# Mutating a minibinder at the surface of a polyketide cyclase/dehydrase

A phenylalanine on a helix of the target offered its broad aromatic ring to the binder, amid a largely hydrophobic surface bordered by strands and loops. The target was a polyketide cyclase/dehydrase from Nocardiaceae, possibly just one domain of it, and the binder was a 69-residue miniprotein with an N-terminal loop and two helices.

Target sequence: MAKTLRTDESVVINRPLPEVFEYFTDPVHALEWGTNISEYKMLSGAPDQVGSVASLDARVAGAKVHATEEITAYEKNKRIGFASRESKIGYTRELDFDSDGDGATKVTFLQEGETGSGLFKFADAIVQKLYARDVRGNLENAKEILENPNG

Starting binder: LFPPMAALEPEQQLASLLYMYKMVYQQYRDAVSNGDDEDDIKEFEQLLKELVKAIDIVKKKIEEQKANQ

This is the structural model for those sequences.
Amino acid sequence: MAKTLRTDESVVINRPLPEVFEYFTDPVHALEWGTNISEYKMLSGAPDQVGSVASLDARVAGAKVHATEEITAYEKNKRIGFASRESKIGYTRELDFDSDGDGATKVTFLQEGETGSGLFKFADAIVQKLYARDVRGNLENAKEILENPNG
Amino acid sequence: LFPPMAALEPEQQLASLLYMYKMVYQQYRDAVSNGDDEDDIKEFEQLLKELVKAIDIVKKKIEEQKANQ
């Protein structure tokens, strides 16, 4: 039986949903809001095309990790989903966008990752908590950027 | 996200465990300084103990790997 660690964080951004969706789903902006990410690039396909593949480098809980992920769902102005591909890291990731009243958008970051069994299982929970902080910080970064555009 | 700790290379495991120790220790010190609930402080102390054990295990694994080069 596979167990998962789940990260579920959200933020309300006082900007129109299509604007918020475009920001979060354009890889050009990935390093602007994802400050623990050091590289994100498309390997094949396009950012709005299911089946497209991207690679990313990130620092998570003090460790440098590399992942390749495939876009598994894309619904314009609604959600984008990813699943890990050809990596040591088994996970699915999703961004959901919902209207939160006039001119506001609720963005939800959902990620489920495989857990190991064994001696270090206690540490996976600590890693999940640290990652959840990073994700919350990243969502707050995007909120600040979108609500305070420069130029 | 996350690689389970068992899926990381030993050097990555050590880096992550040392980082976790630093973060948990900071929270422990803040909890003591703020006079937080004793049960929360004891939970931090237990996590720090578990982290020390895991760090020692991984350090030994790294030393064994170097000896086998």
């Amino acid at each position: 039986m596979a167990k998962t660690l789940r990260t579920d964080e959200s933020v309300v951004i006082n900007r129109p949903l299509p604007e918020v969706f475009e920001y979060f789903t354009d890889p050009v902006h990935a390093l602007e809001w994802g400050t623990n990410i050091s590289e994100y690039k498309m390997l094949s396909g396009a950012p709005d095309q299911v089946g497209s593949v991207a690679s990313l480098d990130a620092r998570v809980a003090g460790a440098k990790v590399h992942a390749t992920e495939e876009i598994t769902a894309y619904e314009k102005n609604k959600r984008i989903g990813f699943a890990s591909r050809e990596s040591k890291i088994g996970y699915t990731r999703e961004l959901d966008f919902d209207s939160d009243g006039d001119g506001a958008t609720k963005v939800t970051f959902l990620q489920e990752g495989e857990t190991g069994s064994g001696l270090f299982k206690f540490a996976d929970a600590i890693v999940q908590k640290l990652y959840a902080r990073d994700v919350r910080g990243n969502l707050e970064n995007a909120k600040e950027i979108l609500e305070n555009p420069n130029g | 996200l996350f690689p389970p700790m068992a899926a990381l290379e030993p050097e990555q495991q050590l880096a992550s465990l040392l980082y976790m120790y630093k973060m948990v220790y900071q929270q422990y010190r803040d909890a003591v300084s703020n006079g937080d609930d004793e049960d929360d402080i004891k939970e931090f102390e237990q996590l720090l103990k578990e982290l020390v054990k895991a760090i020692d295990i991984v350090k030994k694994k790294i030393e064994e790997q170097k000896a086998n080069q």

All structures and changes in binding described here were computed, and none was measured. Each variant was built on the running best and compared with it. Mutations always refer to the binder.

## The helical face

V58A, in the binder's second helix, made no appreciable difference to predicted binding. Val58 had rested against target Phe120, and the shorter alanine kept no consistent contact. Binder Leu17 and Ile57 now reached Phe120, and Leu8 met target Ala63, which may have made up for the loss. The starting design remained the running best.

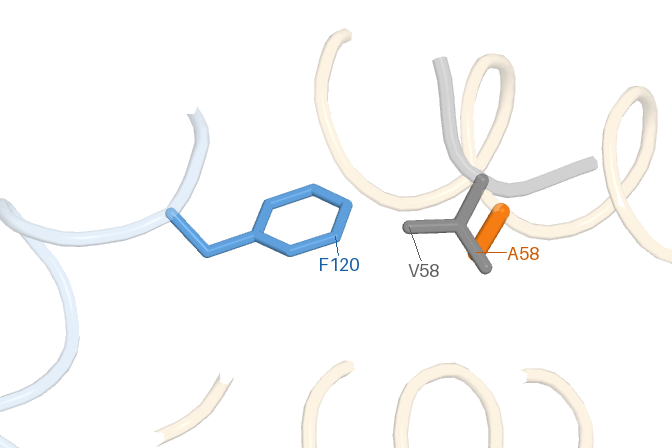
V58A beside target Phe120, with the old side chain in gray, the new one in orange and target residues in blue. In every panel, a dashed line is a polar contact in that particular model; the text counts only contacts that most of the models share.

M20Q, in the first helix, was predicted to improve binding greatly. Met20 had lain against target Ala123, Ile126 and Val127, whereas the polar glutamine touched only Ile126. The contacts do not explain why giving up hydrophobic packing helped, although the change may have let the helix settle differently. This variant became the running best.

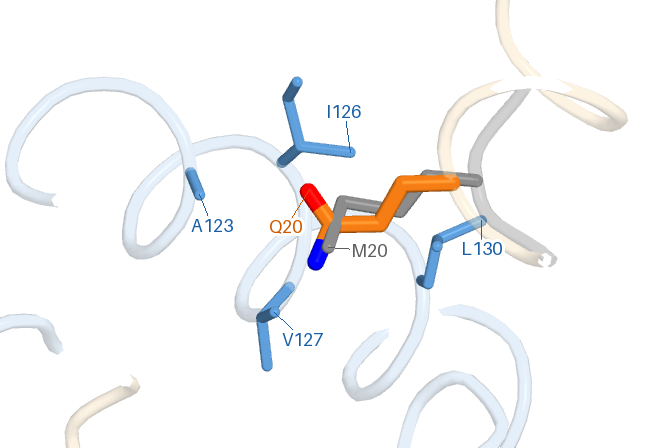
M20Q with target Ala123, Ile126, Val127 and Leu130.

Y19S and Q27G, made together in the first helix, underperformed badly in silico. Tyr19 had covered target Ala61, Gly62 and Leu130, while Gln27 had grazed target Arg133. The variant could not be placed reliably on the target, so its contacts were unknown. Serine removed a broad ring and glycine tends to destabilize helices, so either could have been responsible. Neither was kept.

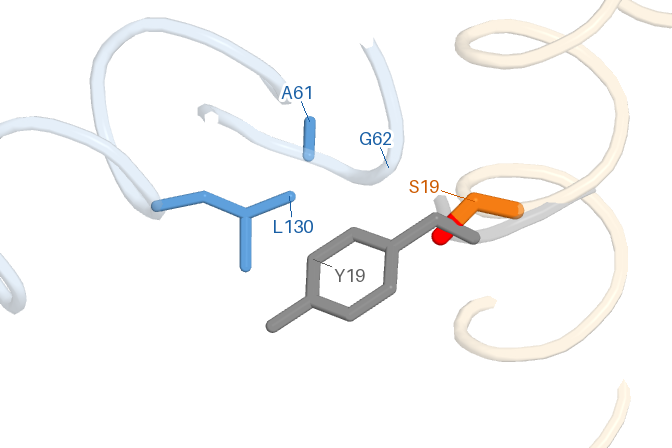
Y19S with target Ala61, Gly62 and Leu130.

For Q27D, the predicted effect was positive. Where glutamine had only brushed target Arg133, aspartate formed a salt bridge with it. Pairing opposite charges at the edge of the hydrophobic surface probably accounted for the gain, which came even though binder Met5 lost touch with target Val127. Asp27 joined Gln20 in the running best.

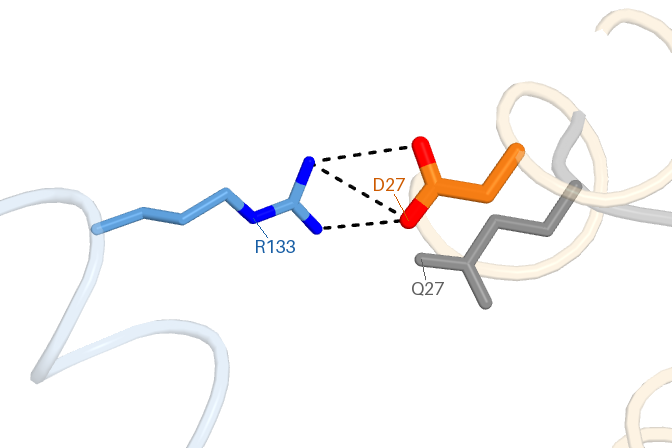
Q27D with target Arg133.

Y19H left predicted binding about where it was. Histidine stayed against target Ala61 and Gly62 but no longer reached Leu130. Elsewhere, binder Phe2 picked up target Val60, and Met5 regained Val127. A smaller ring apparently sufficed to cover the target's loop, but with no advantage to the change, Tyr19 stayed.

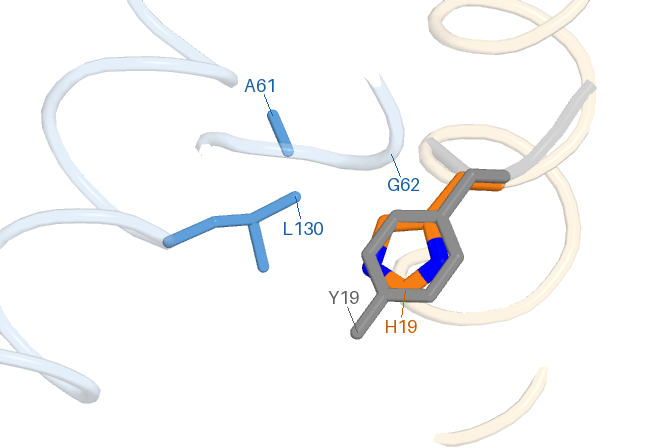
Y19H with target Ala61, Gly62 and Leu130.

## The N-terminal loop against the target's strands

L1A was predicted to diminish binding sharply. In the running best, Leu1 nestled among target Leu56, Val60, Val65 and Tyr91, and its backbone made a hydrogen bond to target Gln111. Alanine retained only the Tyr91 contact. A methyl group was probably too small to fill this hydrophobic recess and hold the end of the chain in position, and leucine was retained.

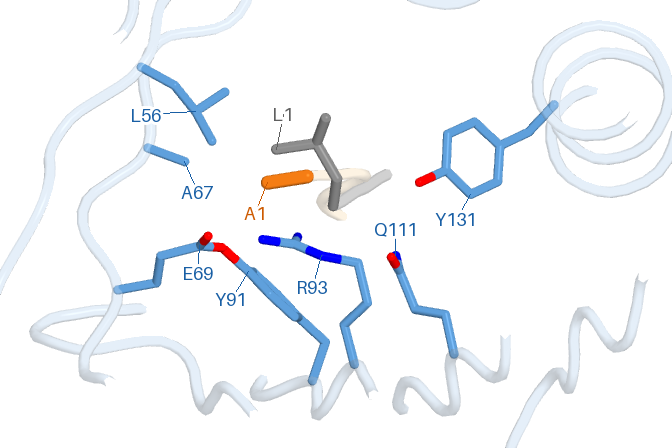
L1A with surrounding target residues, including Leu56, Tyr91, Gln111 and Tyr131.

The pair L1F and P4V performed on a par with the running best in silico. Of leucine's hydrophobic partners, phenylalanine kept only target Tyr91, but its backbone made hydrogen bonds to both Gln111 and Tyr131. Val4 preserved proline's contact with target Thr115 and added Ile89, which binder Pro3 gave up, while Met5 reached target Val127. Bulk and backbone anchoring at position 1 may have mattered more than the exact partners, though the two mutations could also have offset each other. Neither was carried forward.

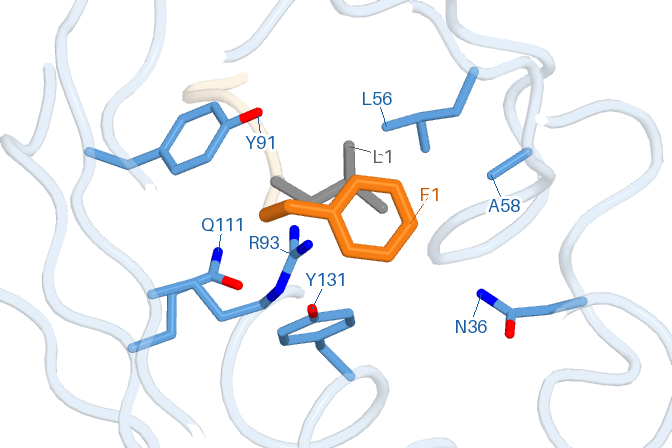
L1F with surrounding target residues, including Leu56, Tyr91, Gln111 and Tyr131.

## Helix contacts and the far end of the loop

Together, F44Y and E50N in the second helix were predicted to boost binding. Position 44 had no lasting contact with the target as either phenylalanine or tyrosine, and Asn50 leaned on target Phe122 as glutamate had. The contacts therefore offered no explanation. A neutral amide may have suited the aromatic ring better than a charge, or the tyrosine may have acted within the binder, but neither mutation was tested alone. Both entered the running best.

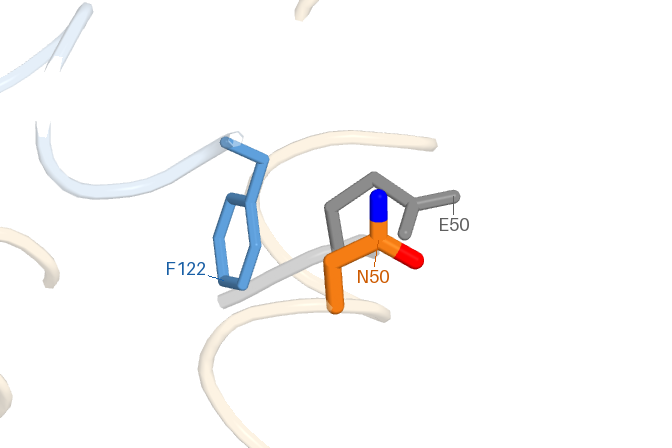
E50N with target Phe122.

With M23A in the first helix, the design was predicted to bind more weakly. Alanine still touched target Leu130, as methionine had, and binder Gln20 gained a contact with target Val127. The long, flexible methionine presumably covered the leucine more fully than a methyl group could. Met23 was kept.

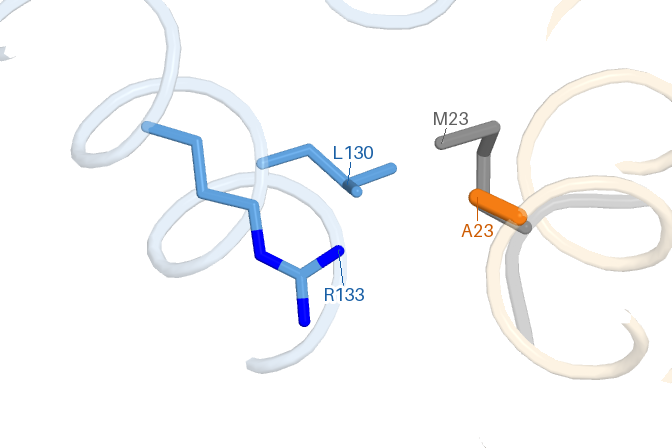
M23A with target Leu130 and Arg133.

Combining A7P with M23I had a strongly negative predicted effect. Ala7, in the binder's loop, had made glancing contact with target Lys88, and Met23 had lain against target Leu130. No trustworthy arrangement of the complex emerged for the variant. Proline restricts the backbone and isoleucine branches close to it, so either might have disturbed the fit, and this pair could not distinguish them. Both were discarded.

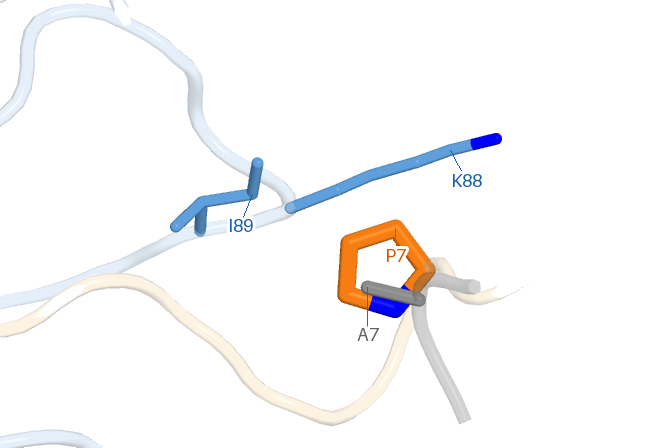
A7P near target Lys88 and Ile89, with the variant overlaid on the earlier design's pose.

A7L underperformed the running best in silico. Leucine made fuller contact with target Lys88 than alanine had, and binder Leu1 gained packing against target Tyr131. Those additions do not account for the decline. Possibly the larger side chain shifted the loop from its preferred shape, or gained little beside a charged, flexible lysine. Ala7 remained.

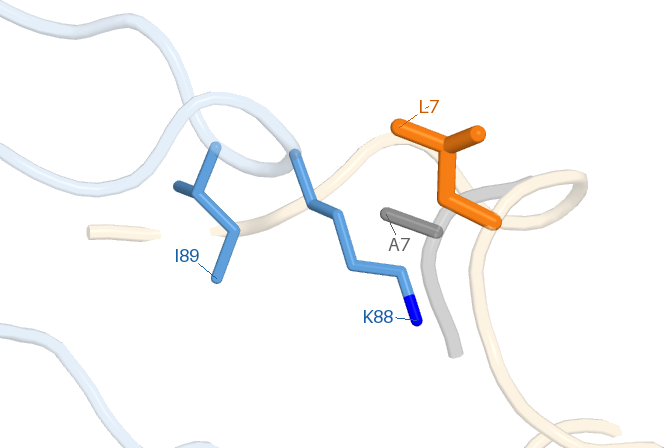
A7L with target Lys88 and Ile89.

## The start of the first helix

Predicted binding was essentially unchanged by Q12S. Gln12 had lain along target Lys64 and made a hydrogen bond to its backbone, while the shorter serine merely skimmed Ala63 and Lys64. That hydrogen bond evidently contributed little, perhaps because water could replace it. The running best kept its glutamine.

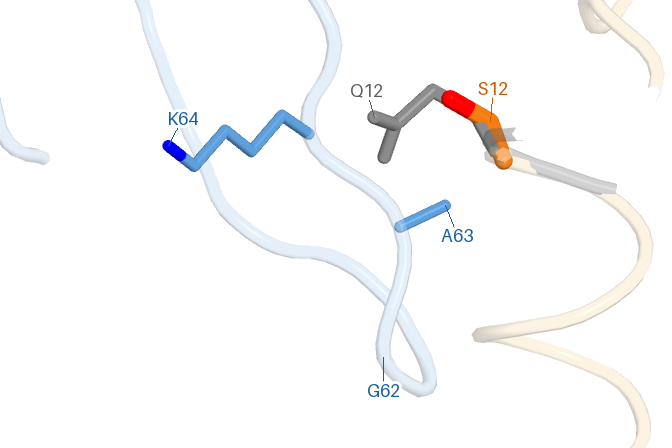
Q12S with target Gly62, Ala63 and Lys64.

A15Y neither improved nor impaired predicted binding to any clear degree. Despite its size, tyrosine only grazed target Gly62, just as alanine had, suggesting that the ring found little surface to cover. Binder Phe2 gained target Val60, while Leu1 lost a backbone hydrogen bond to target Tyr131. The mutation was not adopted.

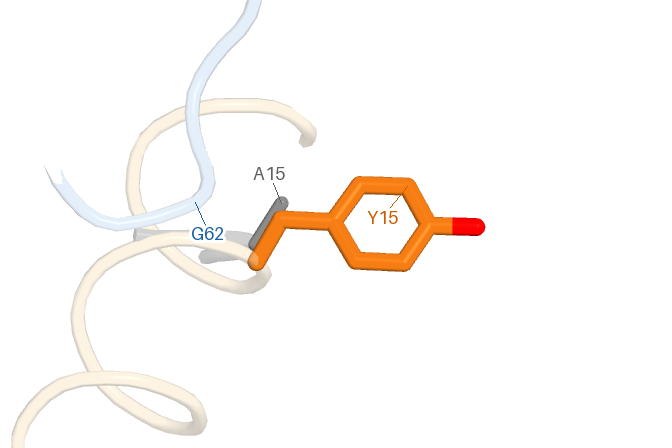
A15Y with target Gly62.

## The target's helical ridge and the neighboring loops

For I57T, in the second helix, the predicted effect was neutral. Threonine lay against target Leu119 as isoleucine had. A smaller, more polar side chain apparently served equally well, as might be expected at the rim of an interface. Ile57 stayed in place.

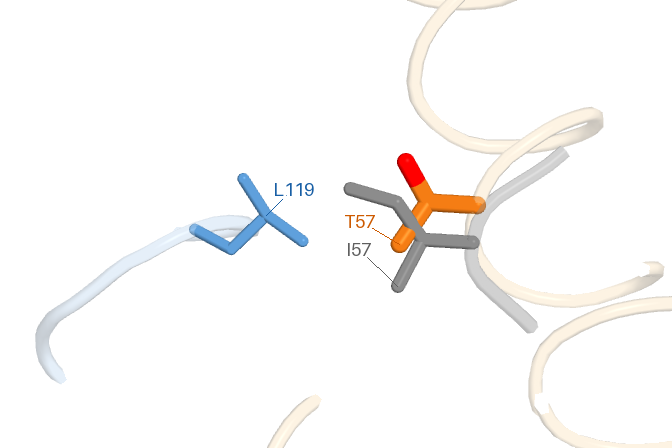
I57T with target Leu119.

L47I and A54E, introduced together in the second helix, were predicted to impair binding severely. Ile47 preserved leucine's contact with target Ile126, but Glu54 touched only Phe120, where alanine had fitted against both Phe120 and Phe122. Binder Leu51 also lost target Phe122 and Ile57 lost Leu119, although Met5 gained packing against Asp124 and Gln20 against Ala123. A long, charged side chain beside the rings may have pushed the helix away, but a contribution from L47I could not be excluded. The pair was dropped.

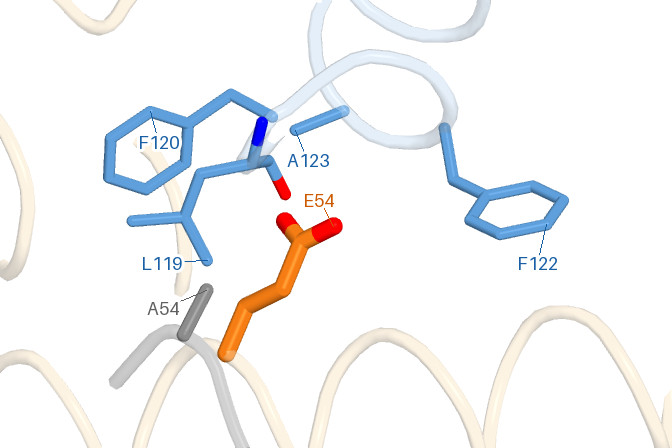
A54E with target Leu119, Phe120, Phe122 and Ala123.

The S16E variant, altered in the first helix, was predicted to bind much more weakly. Ser16 had made a hydrogen bond to the backbone of target Ala61, whereas glutamate simply pressed against that residue. The binder's N-terminus shifted too: Leu1 lost its backbone hydrogen bonds to target Gln111 and Tyr131, though it packed against the latter, and Phe2 exchanged target Leu5 for Val60 and Ala63. Glutamate was probably too long for the gap and, unlike serine, could not donate a hydrogen bond. Ser16 was retained.

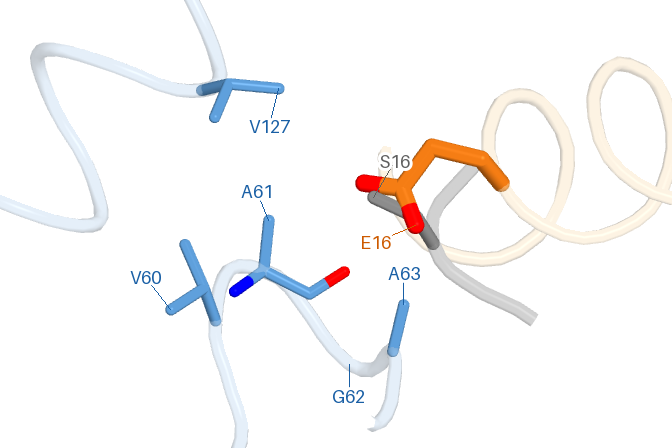
S16E with target Val60, Ala61, Gly62, Ala63 and Val127.

I57E roughly matched the running best in silico. Glutamate maintained isoleucine's contact with target Leu119, perhaps using its methylene groups while its charge faced the solvent. As with threonine, the position seemed tolerant of polarity, and the running best did not change.

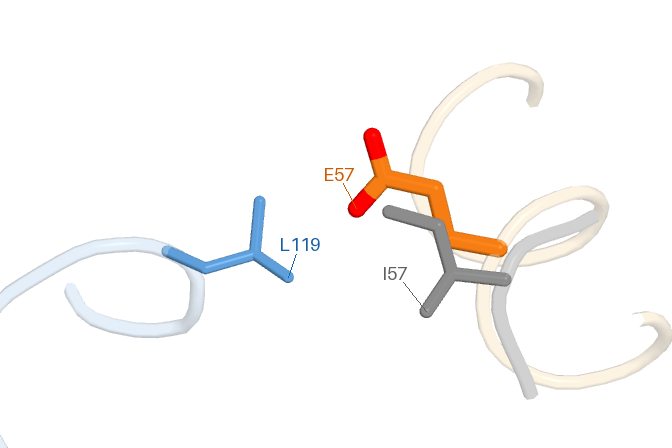
I57E with target Leu119.

On its own, A7P was predicted to weaken binding greatly. Proline lost alanine's light touch on target Lys88, and the effects spread along the binder's loop: Leu1 lost target Val65, and Met5 lost Phe120 and Ala123. The rigid ring probably bent the loop out of register. This mutation could thus have accounted for the earlier result with M23I, leaving the effect of isoleucine unknown. Ala7 was kept.

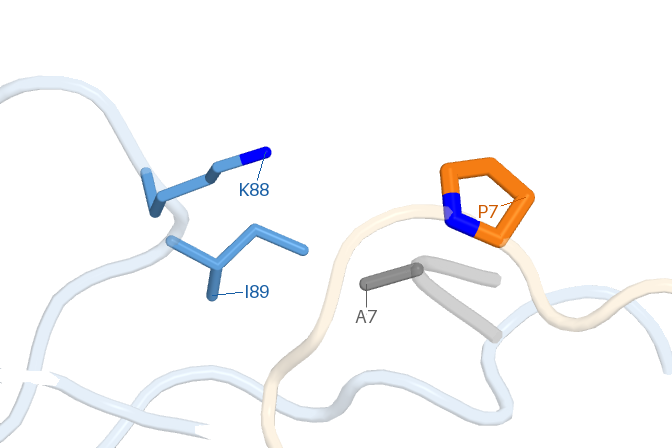
A7P with target Lys88 and Ile89.

L51V, in the second helix, was predicted to diminish binding by a wide margin. Leu51 had spanned target Phe122 and Ile126, but valine reached only Phe122. Being shorter, it probably left a gap against the target's helix, and it is also less suited to a helical backbone. Leucine stayed.

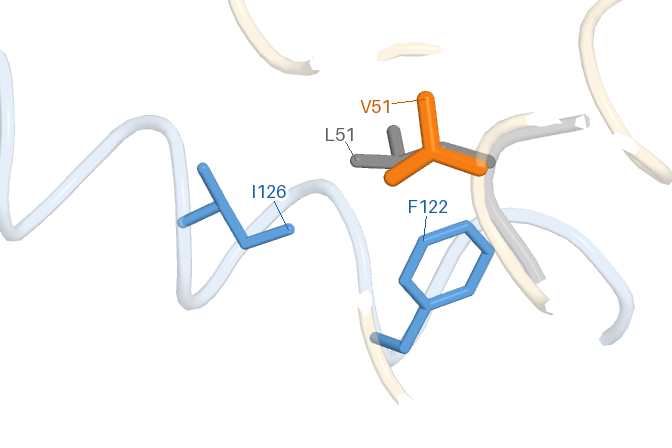
L51V with target Phe122 and Ile126.

## The interface as a whole

The best design overall carried M20Q, Q27D, F44Y and E50N. It was predicted to bind far more tightly than the starting design, and its interface was modelled with confidence.

Final binder: LFPPMAALEPEQQLASLLYQYKMVYQDYRDAVSNGDDEDDIKEYEQLLKNLVKAIDIVKKKIEEQKANQ

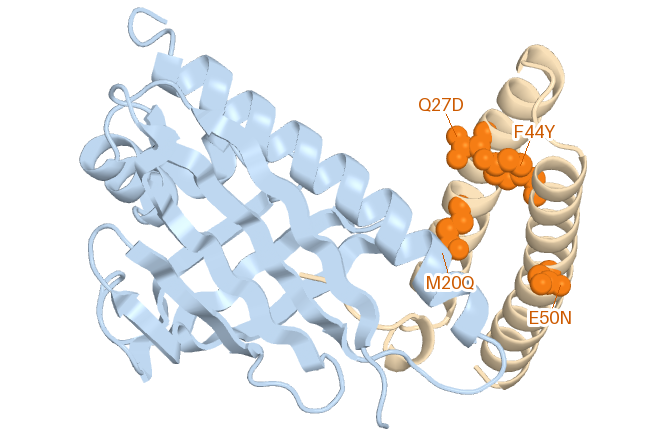
The final complex, with the target in pale blue, the binder in pale orange and the side chains that differ from the start as orange spheres.

At the binder's N-terminus, the predictions favored a bulky hydrophobic residue at position 1, near target Tyr91, with its backbone bonded to Gln111 and Tyr131. Phe2, Pro3 and Met5 extended this anchor in the model but were never mutated. Position 7 did best as alanine, with leucine unfavorable and proline much more so.

Along the first helix, the predictions favored a small hydrogen-bond donor at position 16 for the backbone of target Ala61, and a ring at 19 over Ala61 and Gly62. They preferred glutamine to methionine at 20, a long hydrophobic side chain at 23 against target Leu130, and aspartate at 27 opposite target Arg133.

On the second helix, they favored leucine at 51, bridging target Phe122 and Ile126, and, as a pair, Tyr44 and Asn50. A small residue at 54 beside target Phe120 and Phe122 also appeared preferable, although that evidence came from a double mutation. Positions 12, 15, 57 and 58 tolerated the substitutions tried. The changes to avoid, by these predictions, were shortening the side chains at 1, 23 and 51, stiffening the loop at 7, and putting a long acidic residue at 16 or, probably, 54.